Target, a DUF952 domain-containing protein from Sordariomycetidae: MTSPRPEFIYKITEDEPPSPIPEVYPPSELDQKDGFVHLSTATQIPKTASLFFTQTKKIYLLKLRVSALDPSKIKWDEVPGTNGGCPHLYGVFGRDQVVSVIGVKRGEGEGWEGVLLRECEGWLV

Starting binder, a nanobody (VHH): QLQLVESGGGLVQAGGSMRLSCAASRNVRGYVVGWHRQAPGKQRELVAKILFSFTGYADSVKGRFTISRDNTKNTVYLQMNSLKVEDTAVYYCAATTFTGDETYWGQGTQVTVSS

Modelled complex:
């Protein structure tokens, strides 16, 4: 028996998500270039933000319910240093998968890891 | 283990262009791969990094340098345009795990920008 997968995985964006969330969420330029939607577990989000969202003071997280995704389209691709890989969606998601959205701001000189742990406590699970 | 070999360095005139290559001994698709540089008497500094299509750049090179990868060749590139004398350094390729707990380094390639 493999390790259980989390109930939720997350999309991190710089741009404010459309409100209301559309039936099909538009893929980012990054996702289009890689050919899959980049998603992260709760434990991966602080590191992803600190590595690659260094030029912004606000990000958005979309919480997706894993059971609402097509299991044939989600792959846990190997990323050394993670436990069990990163979830990549070779398909689309939208309104039916997104259960919550949060915007997170950081102040001048603040790192994302500390801000996310503080501001998303209880939400990022 | 994972071995990295840089190539493409040399002498170039200010305002010129150069492309560095970092050949990996195996697939580095899931590693954070970065170019670092060390000028004489200075500390080594990160110049650019890539994980999948995520990229990041030091402020001093933004708009001039572009990092890219070709996974079919296990190679990461640094395209350097509008070179300045201040870009003169030994350039190192590094591959780092997502958590940052392991890093593999190349031996470096010299880039010299003359006026």
């Amino acid at each position: 028996m493999t390790s259980p997968r989390p109930e939720f995985i997350y999309k991190i964006t710089e741009d404010e998500p459309p409100s209301p969330i559309p039936e099909v969420y538009p893929p980012s330029e990054l996702d289009q270039k890689d050919g899959f939607v980049h998603l992260s577990t709760a434990t991966q989000i602080p590191k992803t933000a600190s590595l690659f969202f260094t030029q912004t003071k606000k990000i958005y997280l979309l919480k997706l319910r894993v059971s609402a995704l097509d299991p044939s389209k989600i792959k846990w691709d190997e990323v050394p240093g993670t436990n069990g890989g990163c979830p990549h969606l070779y398909g689309v998601f939208g309104r039916d998968q997104v259960v919550s959205v949060i915007g997170v701001k950081r102040g001048e000189g603040e790192g994302w890891e500390g801000v996310l742990l503080r501001e998303c406590e209880g939400w990022l699970v | 283990q994972l071995q990295l070999v840089e190539s493409g360095g040399g002498l170039v005139q200010a305002g010129g262009s150069m492309r560095l290559s970092c050949a990996a001994s195996r697939n580095v698709r899931g590693y954070v791969v970065g170019w670092h540089r060390q000028a004489p008497g200075k500390q080594r500094e990160l110049v650019a990094k890539i994980l999948f299509s995520f990229t990041g750049y030091a402020d001093s090179v933004k708009g001039r340098f572009t990092i890219s990868r070709d996974n079919t060749k296990n190679t990461v590139y640094l395209q350097m345009n509008s070179l300045k004398v201040e870009d003169t350094a030994v350039y190192y390729c590094a591959a780092t795990t997502f958590t940052g707990d392991e890093t593999y380094w190349g031996q470096g390639t010299q880039v010299t920008v003359s006026s």

Residues are numbered sequentially along each chain, not by an antibody scheme. The site spans target helices, strands and loops. The nanobody's CDR2 meets a largely hydrophobic and aromatic surface formed by target L30, F36, H38, F52, F53, V79 and H88, with K33 and D34 alongside. CDR3 lies against target Q44, K47, L51 and the loop from V79 to T82, while CDR1 reaches target D77 and P80.

All structures and binding outcomes here are computer predictions, not measurements. Each variant is made from the best design so far, called the reference, and compared with it.

## Variant 1: positions 29 and 54

What happens with R to Y at position 29 in CDR1 and F to N at position 54 in CDR2?

Prediction: Binding is expected to be much weaker. Binder R29 forms a salt bridge with target D77, whereas Y29 only grazes the surface. Binder N54 keeps target L30 and F52 but loses the ring's contacts with H38 and F53. Lost hydrophobic packing is a plausible cause, though neither substitution is tested alone.

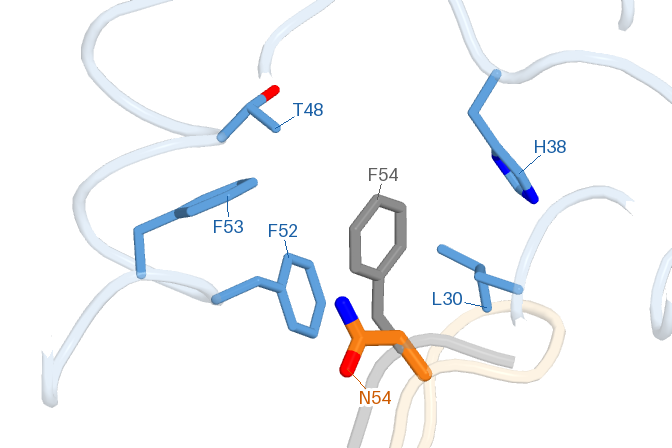
F to N at position 54, with the old side chain gray, the new one orange and target L30, H38, T48, F52 and F53 blue. Each close-up shows one of several predicted models, with close polar atoms joined by dashes; only those that persist from model to model count as bonds in the text.

## Variant 2: position 53

How does S to Y at position 53 in CDR2 fare?

Prediction: The substitution is computed to be strongly unfavorable. Tyrosine retains the backbone hydrogen bond to target D34, but gives up serine's additional hydrogen bond to that residue and its contact with target L30. A short side chain probably places its hydroxyl better beside the carboxylate.

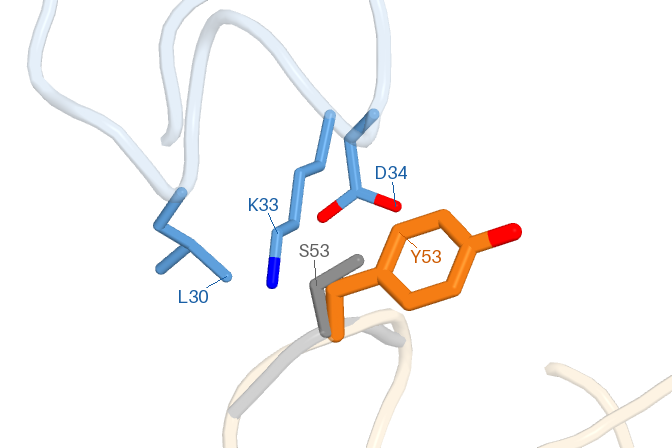
S to Y at position 53, with target L30, K33 and D34.

## Variant 3: position 99

What does T to D at position 99 in CDR3 do?

Prediction: It is expected to enhance affinity, and D99 is carried forward. Both side chains rest against target G81, so the contacts do not explain the gain. The new negative charge may suit nearby target K47, although no salt bridge appears.

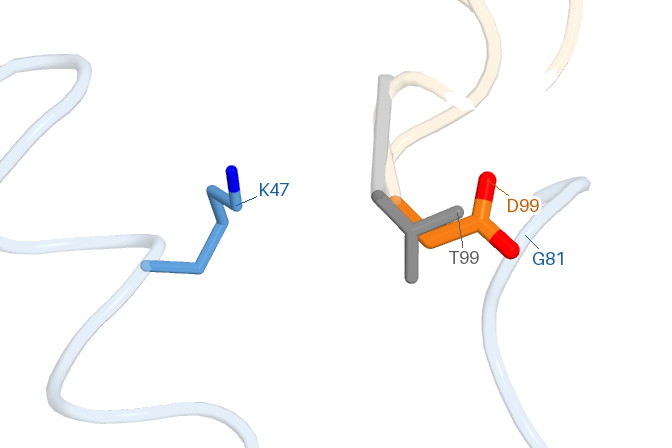
T to D at position 99, with target K47 and G81.

## Variant 4: positions 29 and 98

What follows from R to H at position 29 in CDR1 with F to I at position 98 in CDR3?

Prediction: Computed binding is far weaker. In the reference, binder R29 pairs with target D77, and binder F98 nestles among target Q44, K47, T48, L51, V79, G81 and T82, with a backbone hydrogen bond to P80. The variant cannot be placed reliably on the target, so its contacts are unknown. Isoleucine may fail to fill the ring's space, but the histidine could also contribute.

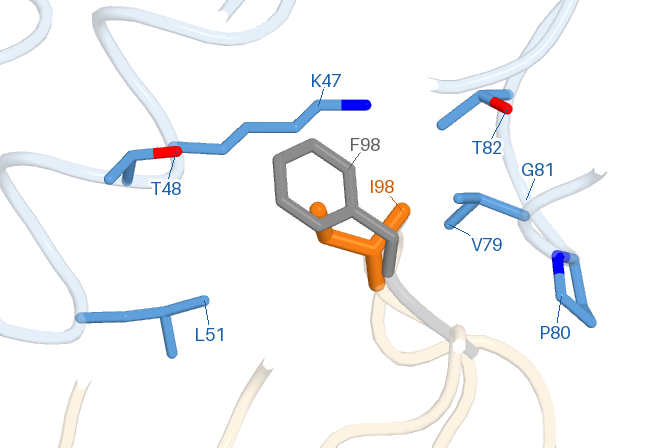
F to I at position 98, with target K47, T48, L51 and V79 to T82.

## Variant 5: position 54

Does F to L at position 54 in CDR2 make a difference?

Prediction: Modelled binding is about the same, and the reference keeps F54. Leucine holds on to target L30 and F52 while losing H38 and F53, which suggests that an aromatic ring is not essential here.

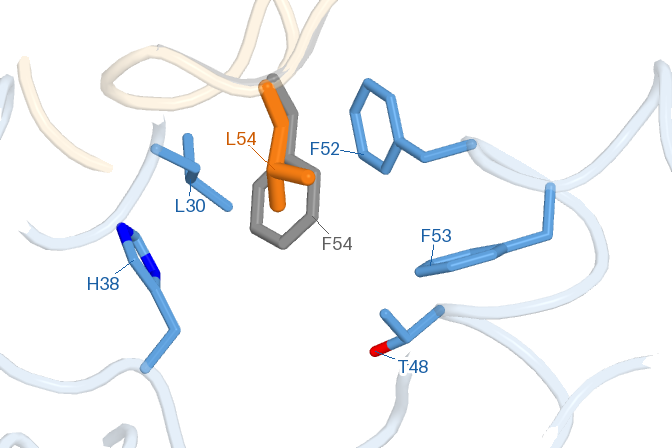
F to L at position 54, with target L30, H38, T48, F52 and F53.

## Variant 6: position 56

What is the effect of G to A at position 56 in CDR2?

Prediction: It is computed to be favorable, and A56 joins D99 in the reference. Glycine has no stable target contact, whereas alanine's methyl group meets target F52. Binder D59, in the framework, also gains a hydrogen bond to target Q55. Alanine may help both by adding hydrophobic contact and by restricting the backbone.

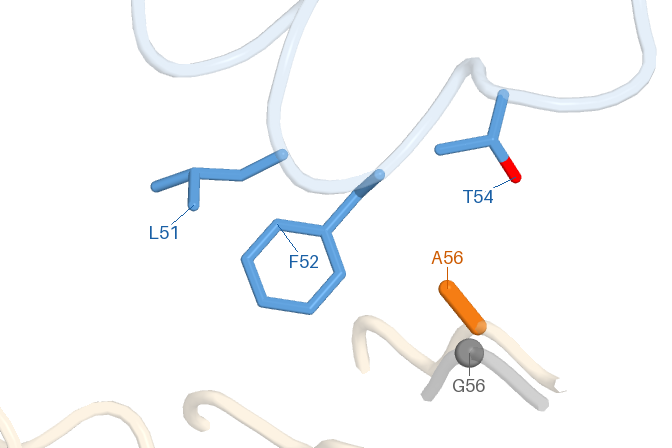
G to A at position 56, with target L51, F52 and T54.

## Variant 7: position 52

How does the interface respond to F to L at position 52 in CDR2?

Prediction: The substitution is expected to reduce affinity sharply. Binder F52 lies against target F36, H38, V79 and H88, and leucine reaches only the histidines. Binder R29 also switches its salt bridge from target D77 to D34. This aromatic pocket seems to need a broad, flat ring to fill it.

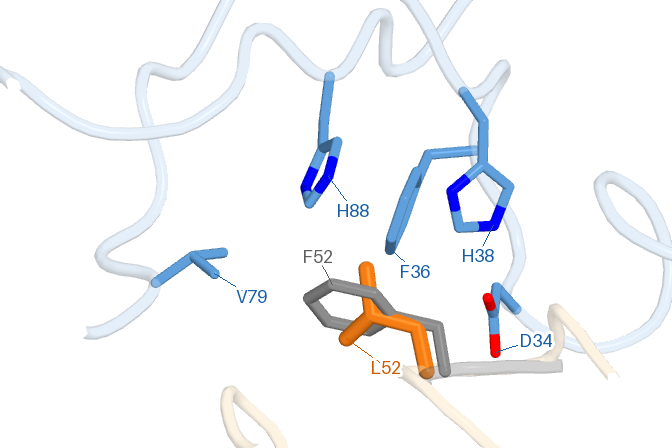
F to L at position 52, with target D34, F36, H38, V79 and H88.

## Variant 8: position 51

What about L to M at position 51 in CDR2?

Prediction: The change is computed to be neutral and is not kept. Methionine, similarly sized and hydrophobic, touches target F52 as leucine does. The salt bridge from binder R29 to target D77 disappears with no evident net cost.

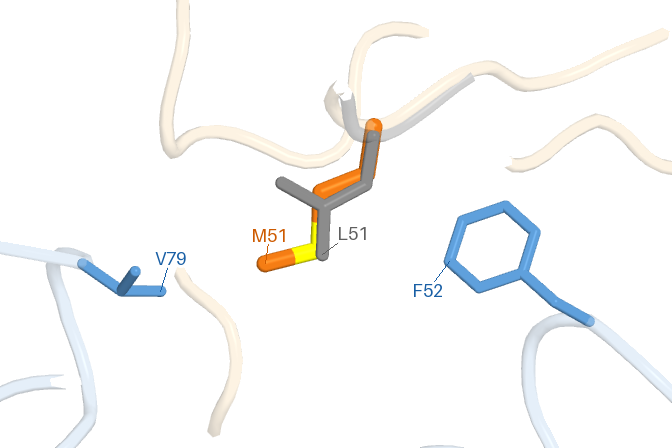
L to M at position 51, with target F52 and V79.

## Variant 9: position 99

What comes of D to L at position 99 in CDR3?

Prediction: Binding is expected to be weaker, so D99 stays. Aspartate sits against target G81, while leucine only brushes G81 and K47. Binder F98 also loses target G81, and binder R29 loses its salt bridge. A hydrophobic group is probably a poorer neighbor for the target lysine than a carboxylate.

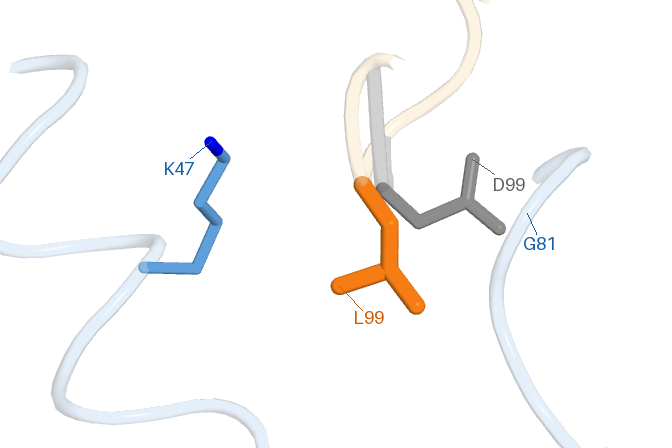
D to L at position 99, with target K47 and G81.

## Variant 10: position 52

How does F to K at position 52 in CDR2 compare?

Prediction: It is computed to be highly unfavorable. Lysine contacts target H38 and hydrogen-bonds to H88, but loses F36 and V79, and binder R29 again parts from target D77. The new bond apparently cannot make up for replacing a ring with a slender, charged chain.

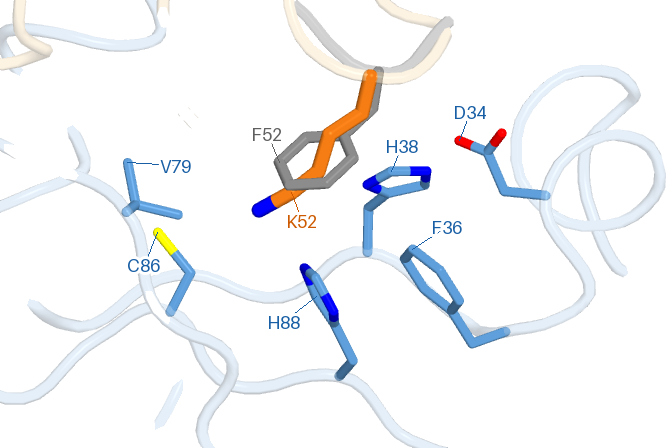
F to K at position 52, with target D34, F36, H38, V79, C86 and H88.

## Variant 11: position 30

What does G to E at position 30 in CDR1 bring?

Prediction: Modelled binding is much weaker. Glycine skims the target loop from E78 to P80. Glutamate presses against target V79, while binder F98 loses its own contact with V79 and binder R29 loses its salt bridge. The added side chain may crowd the loop, and its charge may be unwelcome near target E78.

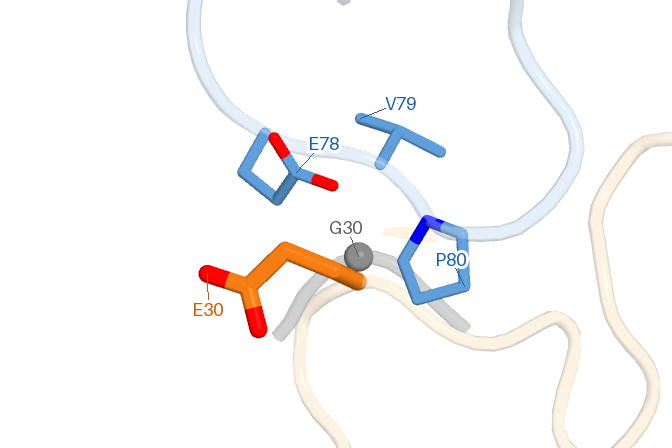
G to E at position 30, with target E78, V79 and P80.

## Variant 12: position 29

What happens with R to K at position 29 in CDR1?

Prediction: Expected affinity is essentially unchanged, and R29 stays. Lysine keeps the positive charge but has no lasting target contact. Arginine's salt bridge to target D77 therefore seems to contribute little.

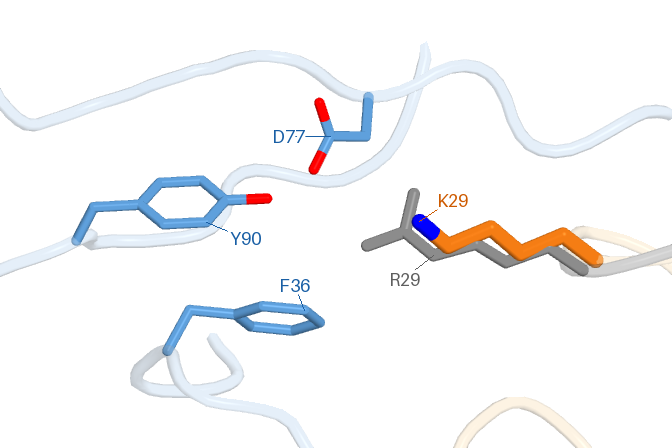
R to K at position 29, with target F36, D77 and Y90.

## Variant 13: position 31

How does Y to L at position 31 in CDR1 fare?

Prediction: Computed binding is level with the reference, which retains Y31. Both residues lean on target P80, so an aliphatic surface appears to serve as well as a ring against this proline.

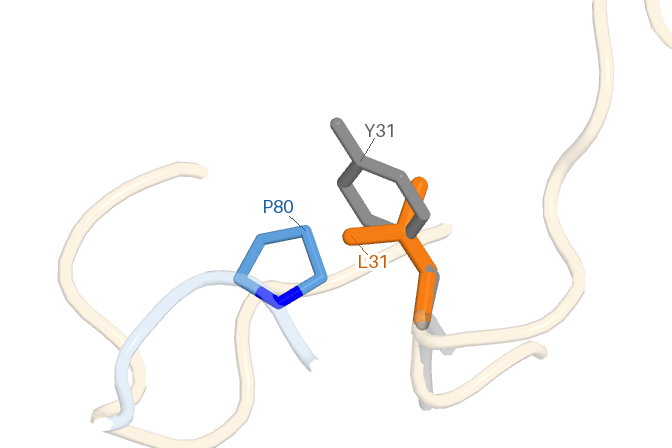
Y to L at position 31, with target P80.

## Variant 14: position 50

What is the effect of I to V at position 50 in CDR2?

Prediction: It is expected to leave affinity much as it is, and I50 remains. Either residue makes only glancing contact with target F52, so trimming a carbon probably removes little from the interface.

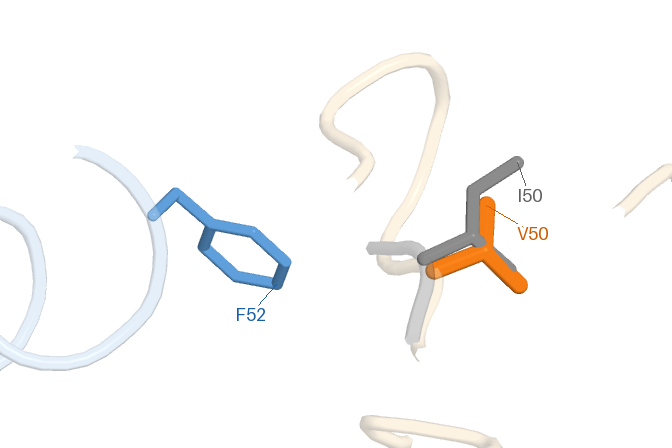
I to V at position 50, with target F52.

## Variant 15: positions 52 and 54

What follows from F to Y at position 52 with F to R at position 54, both in CDR2?

Prediction: Modelled binding is stronger, and both substitutions enter the reference. Binder Y52 keeps target F36, H38 and H88, loses V79 and adds a hydrogen bond to the backbone of E78. Binder R54 retains target L30, H38 and F52, plausibly through its long side chain, but loses T48 and F53.

Elsewhere, binder Y57 gains a backbone hydrogen bond to target Q55, while binder R29 and S53 lose target D77 and L30, respectively. Keeping the ring at 52 while adding a hydroxyl is an attractive explanation, but the gain can only be assigned to the pair.

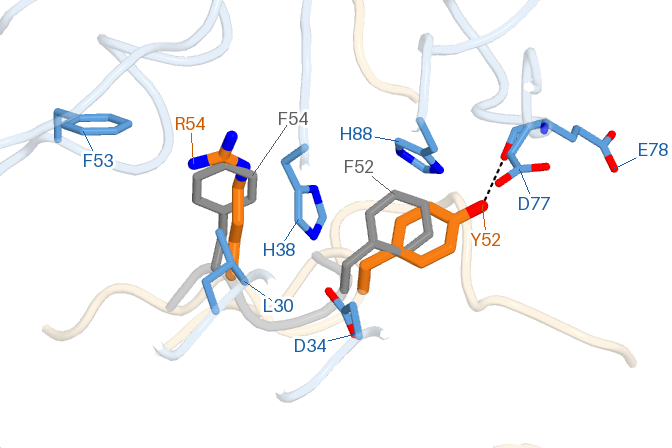
F to Y at position 52 and F to R at position 54, with target L30, D34, H38, F53, D77, E78 and H88.

## Variant 16: position 51

Does L to Y at position 51 in CDR2 make a difference?

Prediction: It is expected to reduce affinity greatly. Tyrosine still touches target F52, but binder A56 no longer does. Binder Y52 gains contact with target D34 and loses its hydrogen bond to E78, and binder Y57 loses its bond to target Q55. Since methionine is tolerated here, the bulky, rigid ring probably displaces its neighbors.

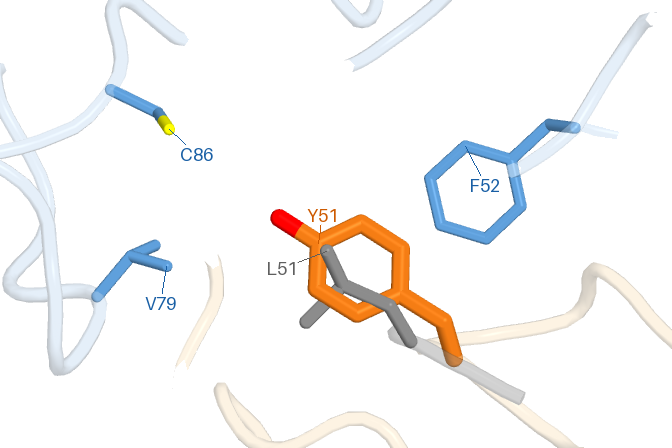
L to Y at position 51, with target F52, V79 and C86.

## Variant 17: positions 30 and 31

What comes of G to F at position 30 with Y to Q at position 31, both in CDR1?

Prediction: The pair is computed to be very unfavorable. Binder position 30 still only skims target E78 to P80, position 31 still meets P80, and binder L51 gains target V79, so the contacts do not explain the drop. A need for glycine at 30 would agree with variant 11, but the glutamine may share responsibility.

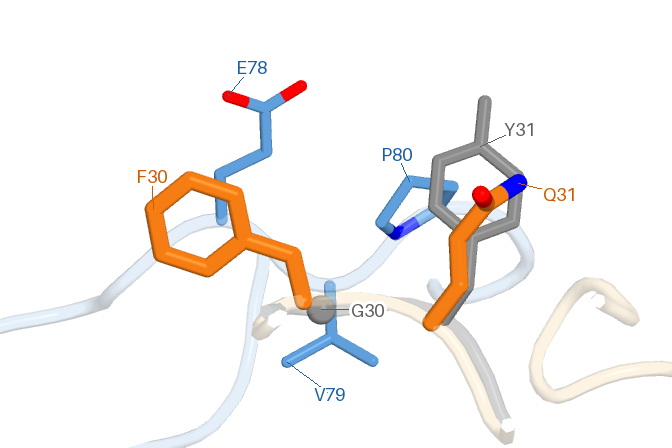
G to F at position 30 and Y to Q at position 31, with target E78, V79 and P80.

## Variant 18: position 28

What does V to T at position 28 in CDR1 do?

Prediction: Modelled binding hardly moves, and V28 stays. The two residues are alike in shape and neither holds a contact with the target, which likely explains the indifference.

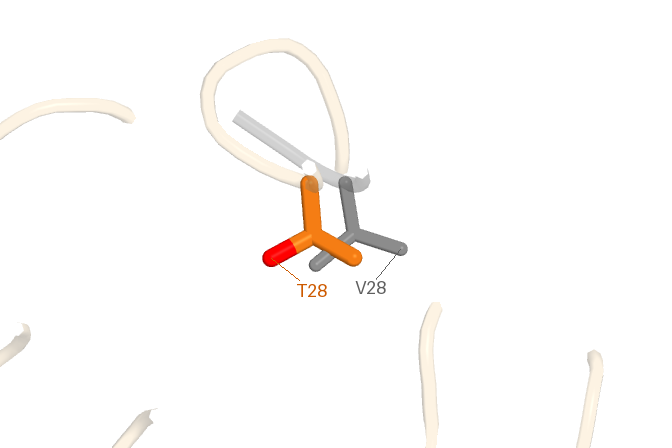
V to T at position 28, with no target residue close enough to be drawn.

## The best design

The highest-ranked sequence: QLQLVESGGGLVQAGGSMRLSCAASRNVRGYVVGWHRQAPGKQRELVAKILYSRTAYADSVKGRFTISRDNTKNTVYLQMNSLKVEDTAVYYCAATTFDGDETYWGQGTQVTVSS

It combines F to Y at position 52, F to R at position 54, G to A at position 56 and T to D at position 99. Its predicted binding is far stronger than the starting design's, and its interface is modelled with confidence.

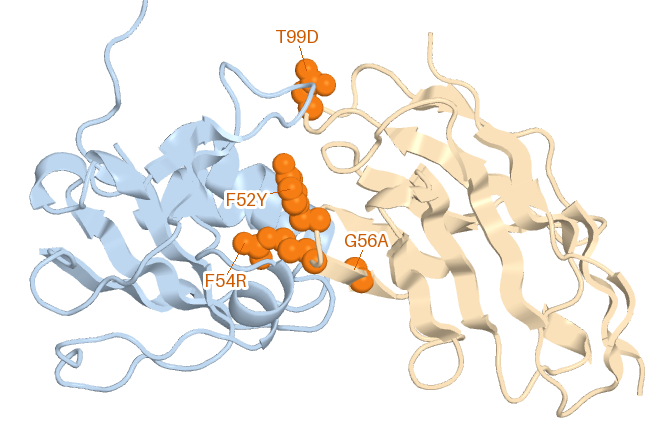
The whole final complex, with the target pale blue, the binder pale orange and the side chains that differ from the start as orange spheres.

## What does this target want from a binder?

The predictions favor an interface carried by CDR2 and CDR3. In CDR2, they favor an aromatic ring at position 52 against target F36, H38 and H88, serine at 53 to hydrogen-bond with target D34, and a medium-sized hydrophobic residue at 51 and alanine at 56 against target F52. Position 54 accepts phenylalanine or leucine against target L30 and F52, and the best design pairs arginine there with tyrosine at 52. Binder K49, Y57 and D59 add hydrogen bonds to target L51 or Q55.

In CDR3, the favored design keeps F98 between the target's helical residues and its V79 to T82 loop, although that ring is never tested alone. Aspartate is preferred over threonine or leucine at 99.

Binder positions 28, 29, 31 and 50 tolerate the mild single substitutions tried. The predictions argue against leucine or lysine at 52, tyrosine at 51 or 53, and large side chains in place of glycine at 30. Asparagine at 54 and isoleucine at 98 also call for caution, though each is seen only alongside a change at 29.